Side-chain replacements in a minibinder for an Emiliania huxleyi U-box protein

The starting design is a helical minibinder of 81 residues, and the modelling finds no reliable way to seat it on its target, a U-box domain-containing protein from Emiliania huxleyi.

Target sequence: SAEEDGSGQVREAGEAQEASPLPEPPEIFVCPITQELMQDPVMATDGHTYERHAVERWFATRLTSPKTGAALDLALLLPNHAMRHQIIEWREAHGWK

Starting design: DRGRRIIEKVMRRAARAEGELGPAEFQLFIVYLFLKELLRAGLSPEEEEEIAEEFIREIRKRYPEYADEVEEIIREALRRR

Predicted structure:
């Protein structure tokens, strides 16, 4: 079994990537724009939290919600300190870089 | 005058929304409403700064737990003008 596939060794690289059951971050910590774990989470006027540099780039070209498409009238961003701390704790607990 | 009316409107709206929003959403709500009204008023930068200082003092009295962040965001927004 393992030797039959181990001697084939072709599957160890592929399935390791596809079966990444860990360490996937919780969806609430992932930026809707970048699809990556946030490092500087900020809340926009649509009530959603994004990576700061990504939403700043988004607002440089269009003032709409990245998540819903709805028009916004101010490019106002508020740091989400509680989520930032939660993300840091999650990273440390799971060895995420 | 117009500055006082803006501040009173924002503080009234904040009191009605208190407890209906989470902390971050509430802070965003009051800053957003204040800046929207302030910038629509067509005032000089000096007048805007004076009104913003008065607003920050009101926030520090009524919502001291939010005052430092509210101040920082308002000052940054006005600096960009």
């Amino acid at each position: 079994s393992a030797e039959e596939d181990g001697s084939g060794q072709v599957r160890e690289a592929g399935e390791a990537q596809e079966a990444s059951p860990l360490p996937e971050p919780p969806e609430i910590f992932v930026c809707p724009i970048t699809q990556e774990l946030m490092q500087d989470p900020v809340m926009a006027t649509d009530g959603h939290t994004y990576e700061r540099h990504a939403v700043e780039r988004w607002f440089a070209t269009r003032l709409t919600s990245p998540k819903t498409g709805a028009a916004l009238d101010l490019a106002l961003l508020l740091p989400n300190h509680a989520m930032r701390h939660q993300i840091i704790e999650w990273r440390e607990a799971h060895g995420w870089k | 005058d117009r500055g006082r009316r803006i501040i009173e409107k924002v503080m009234r709206r904040a009191a009605r929304a208190e407890g209906e929003l989470g902390p971050a959403e509430f802070q965003l709500f009051i800053v957003y409403l204040f800046l929207k009204e302030l910038l629509r008023a067509g005032l000089s930068p000096e007048e805007e700064e004076e009104i913003a200082e008065e607003f920050i003092r009101e926030i520090r009295k009524r919502y001291p737990e939010y005052a430092d962040e509210v101040e920082e965001i308002i000052r940054e927004a006005l600096r960009r003008r």

Every structure and every change in binding described here is computed, not measured. Each round alters the binder and compares it with the reference, the best design so far, which at first is the starting design.

Q: Round 1 makes the replacement E58R in the binder's third helix, where Glu58 has no assignable target partner. What is the expected binding outcome?

A: Likely comparable to the reference, which stays. Reversing this charge leaves the binder without a dependable pose, so there are no contacts to interpret.

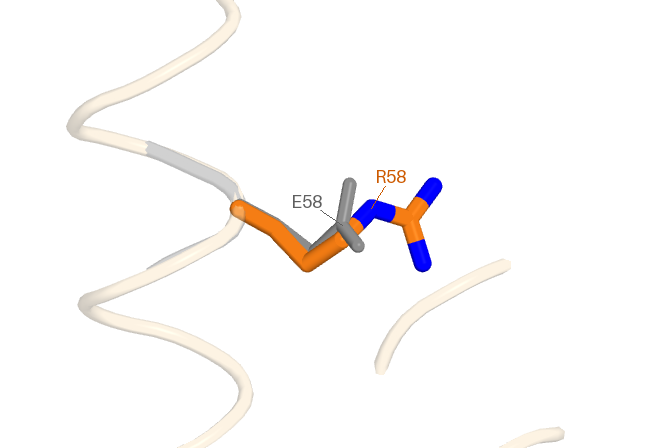
E58R, with the old binder overlaid on the new pose and no target residue near enough to draw; close-ups show old side chains in gray, new ones in orange and target residues in blue. Dashes in these pictures mark polar contacts in a single prediction; the description keeps to bonds found in a majority of the models.

Q: Round 2 tries E69K in the fourth helix, where Glu69 also has no known partner. Is the variant predicted to bind more tightly or more loosely?

A: More loosely, and it is set aside. Neither design has a trustworthy placement, so contacts cannot explain the decline.

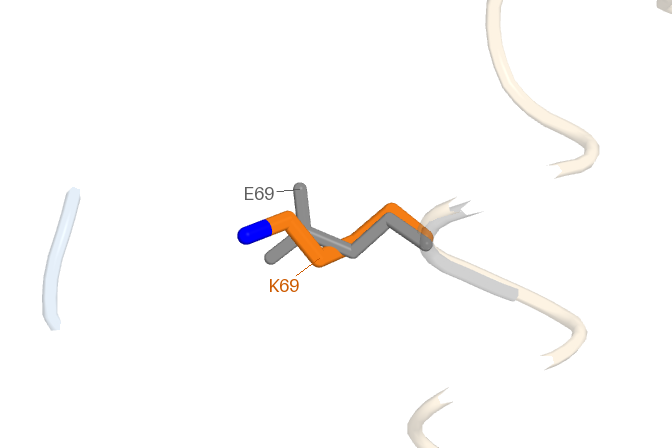
E69K, with the old binder overlaid on the new pose and no target residue within drawing range.

Q: Round 3 introduces A77F, further along the fourth helix, at an alanine with no defined target contact. Does it reduce predicted binding?

A: No, it increases it greatly, and this design becomes the reference. The binder now has a defined pose, with Phe77 against Leu74 in a target loop. The ring probably reaches nonpolar surface that alanine's methyl group cannot.

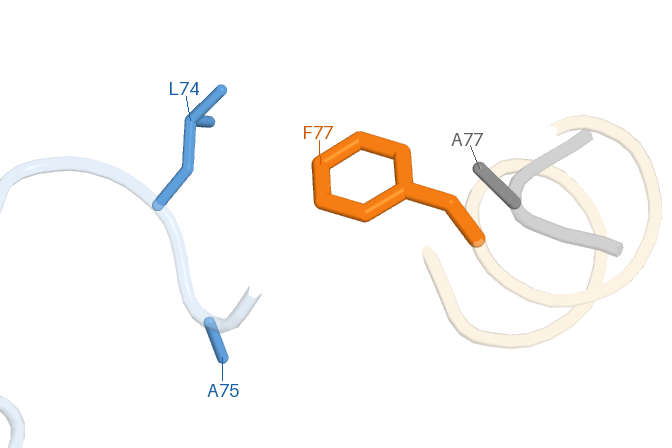
A77F beside target Leu74 and Ala75.

Q: Round 4 applies F77L to the ring that rests on target Leu74. What is the computed verdict?

A: Unfavorable, with much weaker predicted binding, so Phe77 stays. The defined pose disappears. Since both alanine and leucine fall short, the site seems to need the reach or flat face of a ring, beyond simple hydrophobicity.

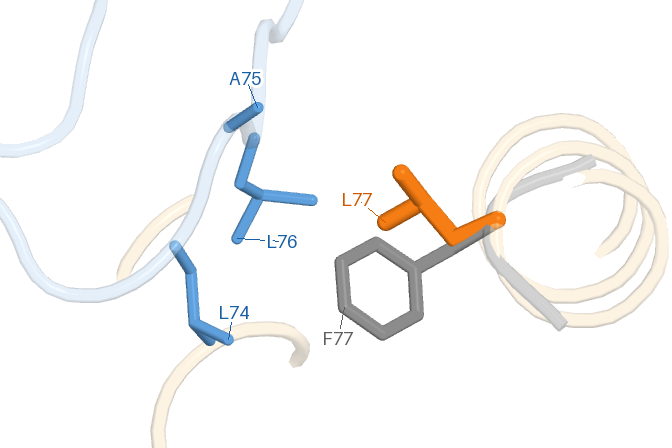
F77L overlaid on the reference pose, near target Leu74, Ala75 and Leu76.

Q: Round 5 combines Q27V in the second helix with E69V and I73W in the fourth. Gln27 and Ile73 touch target Leu78, while Glu69 lies against target Pro79 and hydrogen-bonds to His81. How is binding expected to change?

A: It is likely to be severely impaired, and the reference stands. No reliable pose remains. Valine cannot supply Glu69's hydrogen bond, and tryptophan may crowd Leu78, but the blame cannot be divided among the three replacements.

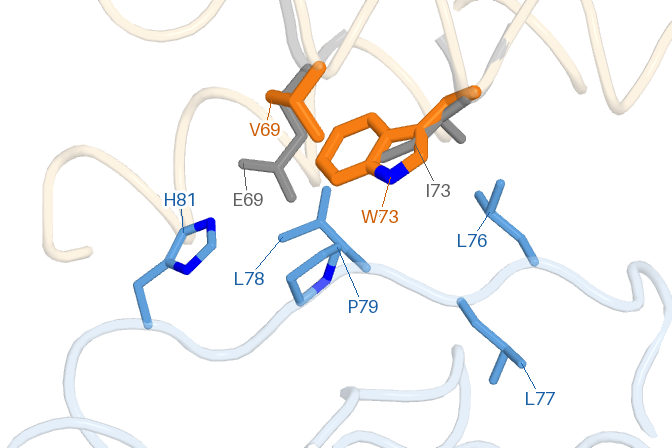
I73W and E69V overlaid on the reference pose, with target Leu76, Leu77, Leu78, Pro79 and His81.

Q: Round 6 makes L28Y in the second helix, where Leu28 nestles among target Met43, Thr45, Leu76 and Leu78. Tighter or looser, by prediction?

A: Far looser, so Leu28 is retained. The model can no longer place the binder with confidence. This largely nonpolar patch may lack room for a rigid ring and a partner for its hydroxyl.

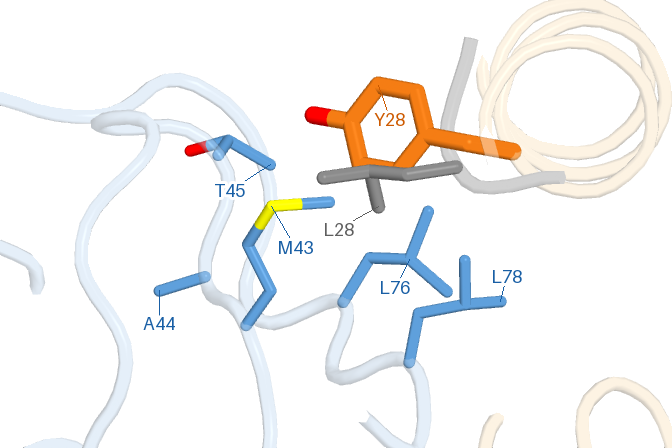
L28Y among target Met43, Ala44, Thr45, Leu76 and Leu78.

Q: Round 7 brings together A24Q, Q27S and L28F in the second helix. Ala24 touches target Asn80, Gln27 touches Leu78, and Leu28 meets Met43, Thr45, Leu76 and Leu78. Does the set reduce modelled binding?

A: Yes, sharply, and it is dropped. Gln24 only grazes target Leu78, Asn80 and Ala82, and Ser27 makes no lasting contact. Phe28 keeps Thr45, Leu76 and Leu78 but trades Met43 for Ala44. Binder Phe77 gains target Leu76, while binder Glu25, Lys36 and Glu69 lose their packing against Met43, Asp73 and Pro79, respectively. Such scattered changes suggest that the whole binder shifts, though no single cause is isolated.

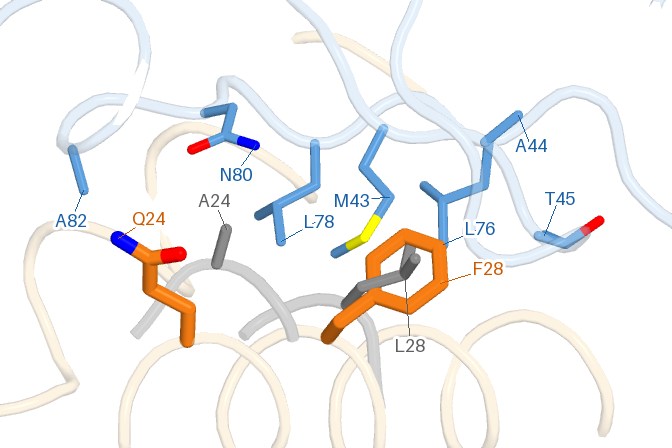
L28F and A24Q with target Met43, Ala44, Thr45, Leu76, Leu78, Asn80 and Ala82.

Q: Round 8 makes L35R, K36L and L39I, later in the same helix. Leu35 brushes target Leu74 and Leu76, Lys36 touches Leu74 and forms a salt bridge with Asp73, and Leu39 just reaches Leu74. What is the predicted verdict?

A: Strongly unfavorable, leaving the reference as it is. The variant has no settled placement. Removing a salt bridge and putting a charge beside target leucines are both plausible costs, which this round cannot separate.

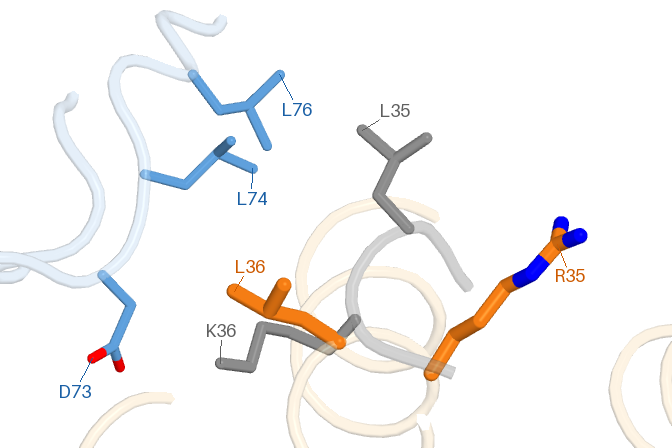
K36L and L35R near target Asp73, Leu74 and Leu76.

Q: Round 9 tries Y32H in the second helix. Tyr32 contacts target Thr45, Asp73, Leu74 and Leu76, with a hydrogen bond to Asp73. What binding outcome is expected?

A: Likely much improved, and His32 joins Phe77 in the new reference. Histidine keeps the same partners and the hydrogen bond, so the contacts alone do not explain the gain. Its smaller ring may let the helix sit more comfortably while still bonding to the aspartate.

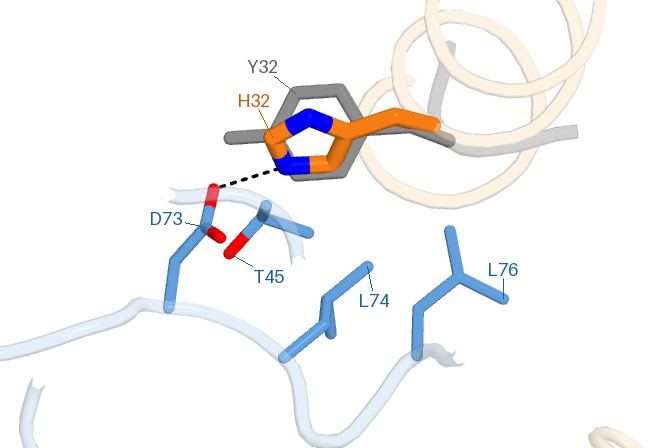
Y32H with target Thr45, Asp73, Leu74 and Leu76.

Q: Round 10 makes L28H, at the leucine bordered by target Met43, Thr45, Leu76 and Leu78. Is the modelled binding tighter or looser?

A: Much looser, and the reference is unchanged. The pose becomes uncertain. Unlike position 32, this position has no acidic contact to satisfy histidine, so burying its polar ring is probably costly.

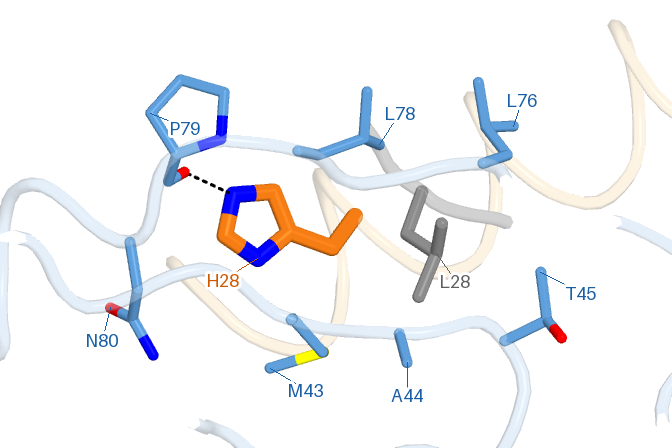
L28H with target Met43, Ala44, Thr45, Leu76, Leu78, Pro79 and Asn80.

Q: Round 11 combines A24G, Q27L and L35Q. Ala24, Gln27 and Leu35 rest against target Asn80, Leu78 and Leu76, respectively. Is predicted binding reduced?

A: Yes, heavily, and none is carried forward. No convincing pose emerges. Glycine can loosen a helix and glutamine is a polar neighbour for Leu76, but any of the three could be responsible.

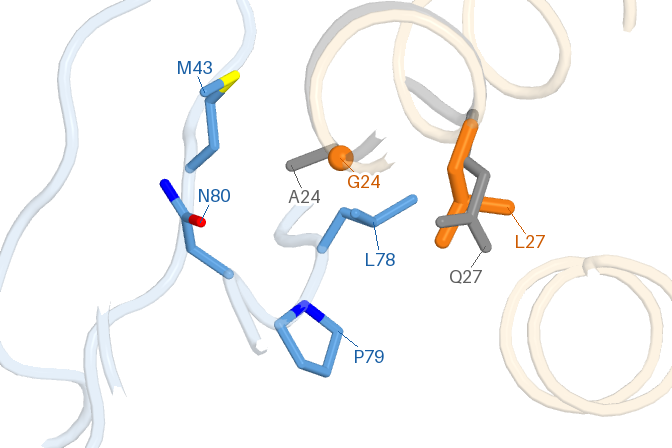
A24G and Q27L overlaid on the reference pose, near target Met43, Leu78, Pro79 and Asn80.

Q: Round 12 applies L28A to the side chain spanning target Met43, Thr45, Leu76 and Leu78. What verdict does the modelling give?

A: Unfavorable, with far weaker predicted binding, so the reference holds. The binder again lacks a firm placement. Alanine probably leaves the patch underfilled; taken with the ring variants, this suggests a need for a mid-sized aliphatic side chain.

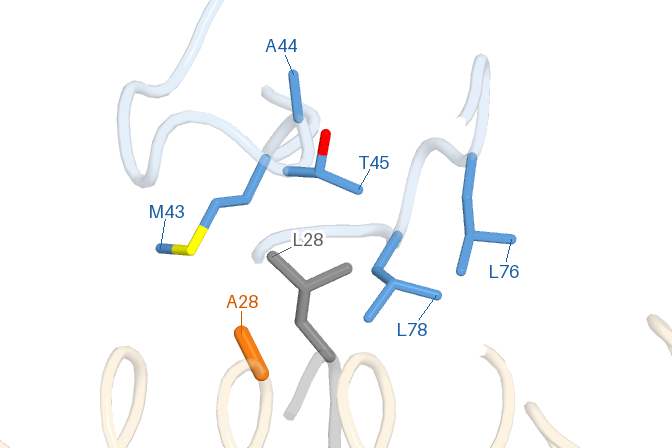
L28A among target Met43, Ala44, Thr45, Leu76 and Leu78.

Q: Round 13 makes L35A, where Leu35 leans on target Leu76. How should binding compare with the reference?

A: It is likely to be greatly impaired, and Leu35 stays. Ala35 only skims target Leu74. Binder Ile73 picks up target Pro79, but Leu28 loses Leu76 and Phe77 loses Leu74. Leu35 therefore seems to brace the surrounding nonpolar contacts, which would also fit the earlier sets containing arginine or glutamine here.

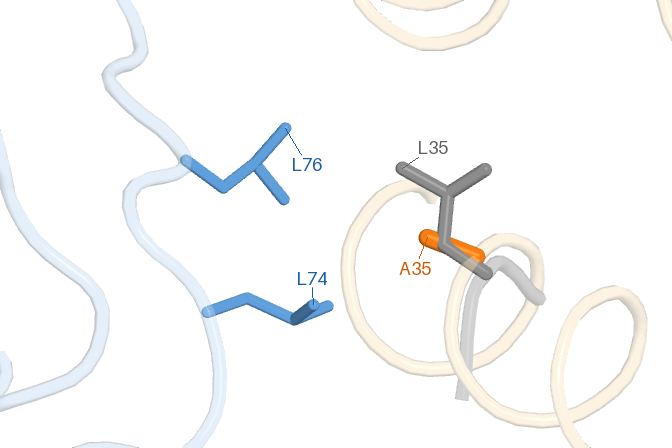
L35A beside target Leu74 and Leu76.

Q: Round 14 introduces A24R, at the alanine touching target Asn80. Does the prediction indicate a tighter or a looser binder?

A: A far looser one, which is discarded. It cannot be positioned reliably, and the long, charged side chain may not fit so close to the target. Glutamine and glycine also appear here in designs that fare poorly, though only alongside other replacements.

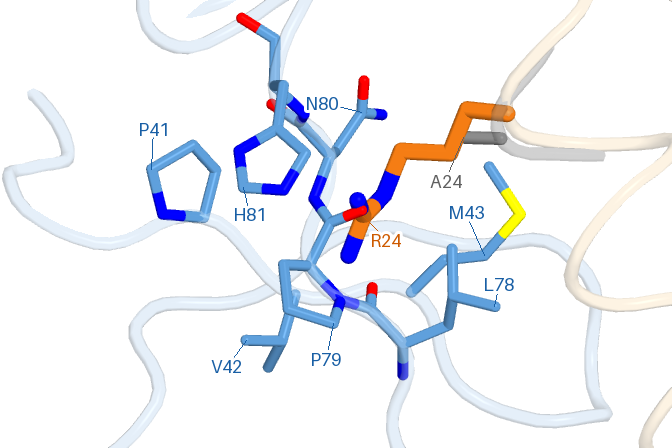
A24R overlaid on the reference pose, with target Pro41, Val42, Met43, Leu78, Pro79, Asn80 and His81.

Q: Round 15 tries Q27M, where Gln27 lies against target Leu78. Does it reduce computed binding?

A: Yes, it does, so Gln27 remains. Met27 still touches Leu78, binder Leu28 gains target Ala44, and binder Tyr66 gains Leu78 and His81. However, binder Val31 loses target Leu76, Lys36 loses Asp73, and Glu69 loses its hydrogen bond to His81. A small rearrangement appears to cost more than the added nonpolar contact returns.

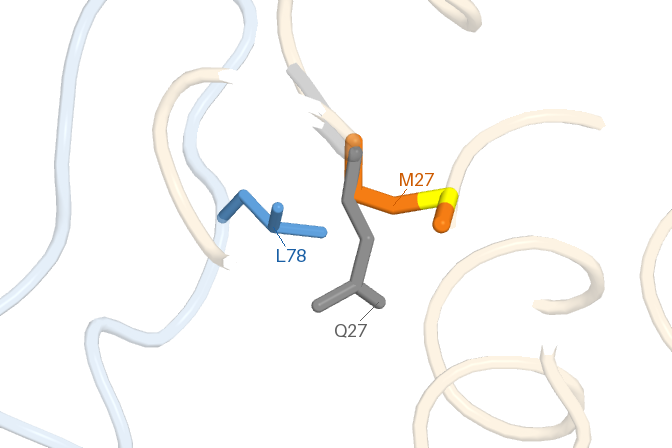
Q27M next to target Leu78.

Q: Round 16 combines L28I, K61R and I73V. Leu28 contacts target Met43, Thr45, Leu76 and Leu78; Lys61, in the third helix, has no persistent target contact; and Ile73 touches Leu78. What is the predicted verdict?

A: Favorable, with stronger predicted binding, and all three enter the reference. Ile28 keeps leucine's partners and adds target Ala44, Val73 still meets Leu78, and Arg61 has no stable contact. Binder Ala24 also gains target Met43. Isoleucine's different branching may suit the patch better, but no replacement can be credited alone.

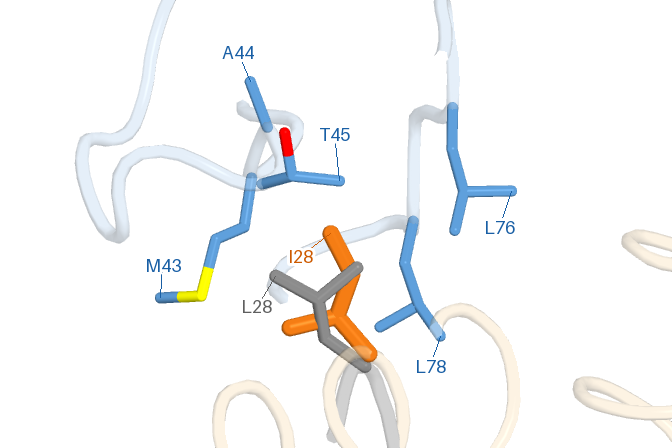
L28I among target Met43, Ala44, Thr45, Leu76 and Leu78.

This last reference is the best design overall, carrying L28I, Y32H, K61R, I73V and A77F. It has a confidently modelled interface and is predicted to bind far better than the starting design.

Final design: DRGRRIIEKVMRRAARAEGELGPAEFQIFIVHLFLKELLRAGLSPEEEEEIAEEFIREIRRRYPEYADEVEEVIREFLRRR

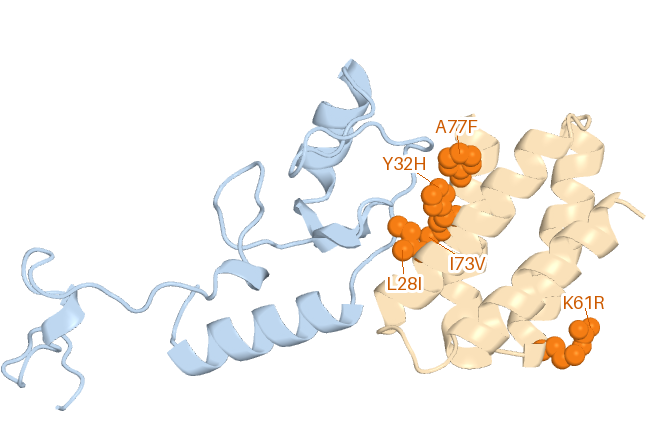
The whole final complex, with the target in pale blue, the binder in pale orange and side chains that differ from the start as orange spheres.

The predictions favor a binder whose second and fourth helices cover the target's loop leucines, Leu74, Leu76 and Leu78, and the neighbouring Met43, Ala44 and Thr45. On the binder, they favor a mid-sized aliphatic residue at 28, leucine at 35 and phenylalanine at 77, with Val31 and Val73 adding nonpolar contact. At 32 they prefer histidine to tyrosine, hydrogen-bonded to target Asp73 with binder Lys36 alongside. They also support keeping the binder's small Ala24 and its Glu25 by target Met43, Gln27 against Leu78, and Glu69 bonded to His81, although Glu25 is never varied and the evidence for Glu69 is indirect. They argue against rings or alanine at 28, alanine at 35, alanine or leucine at 77, arginine at 24 and methionine at 27.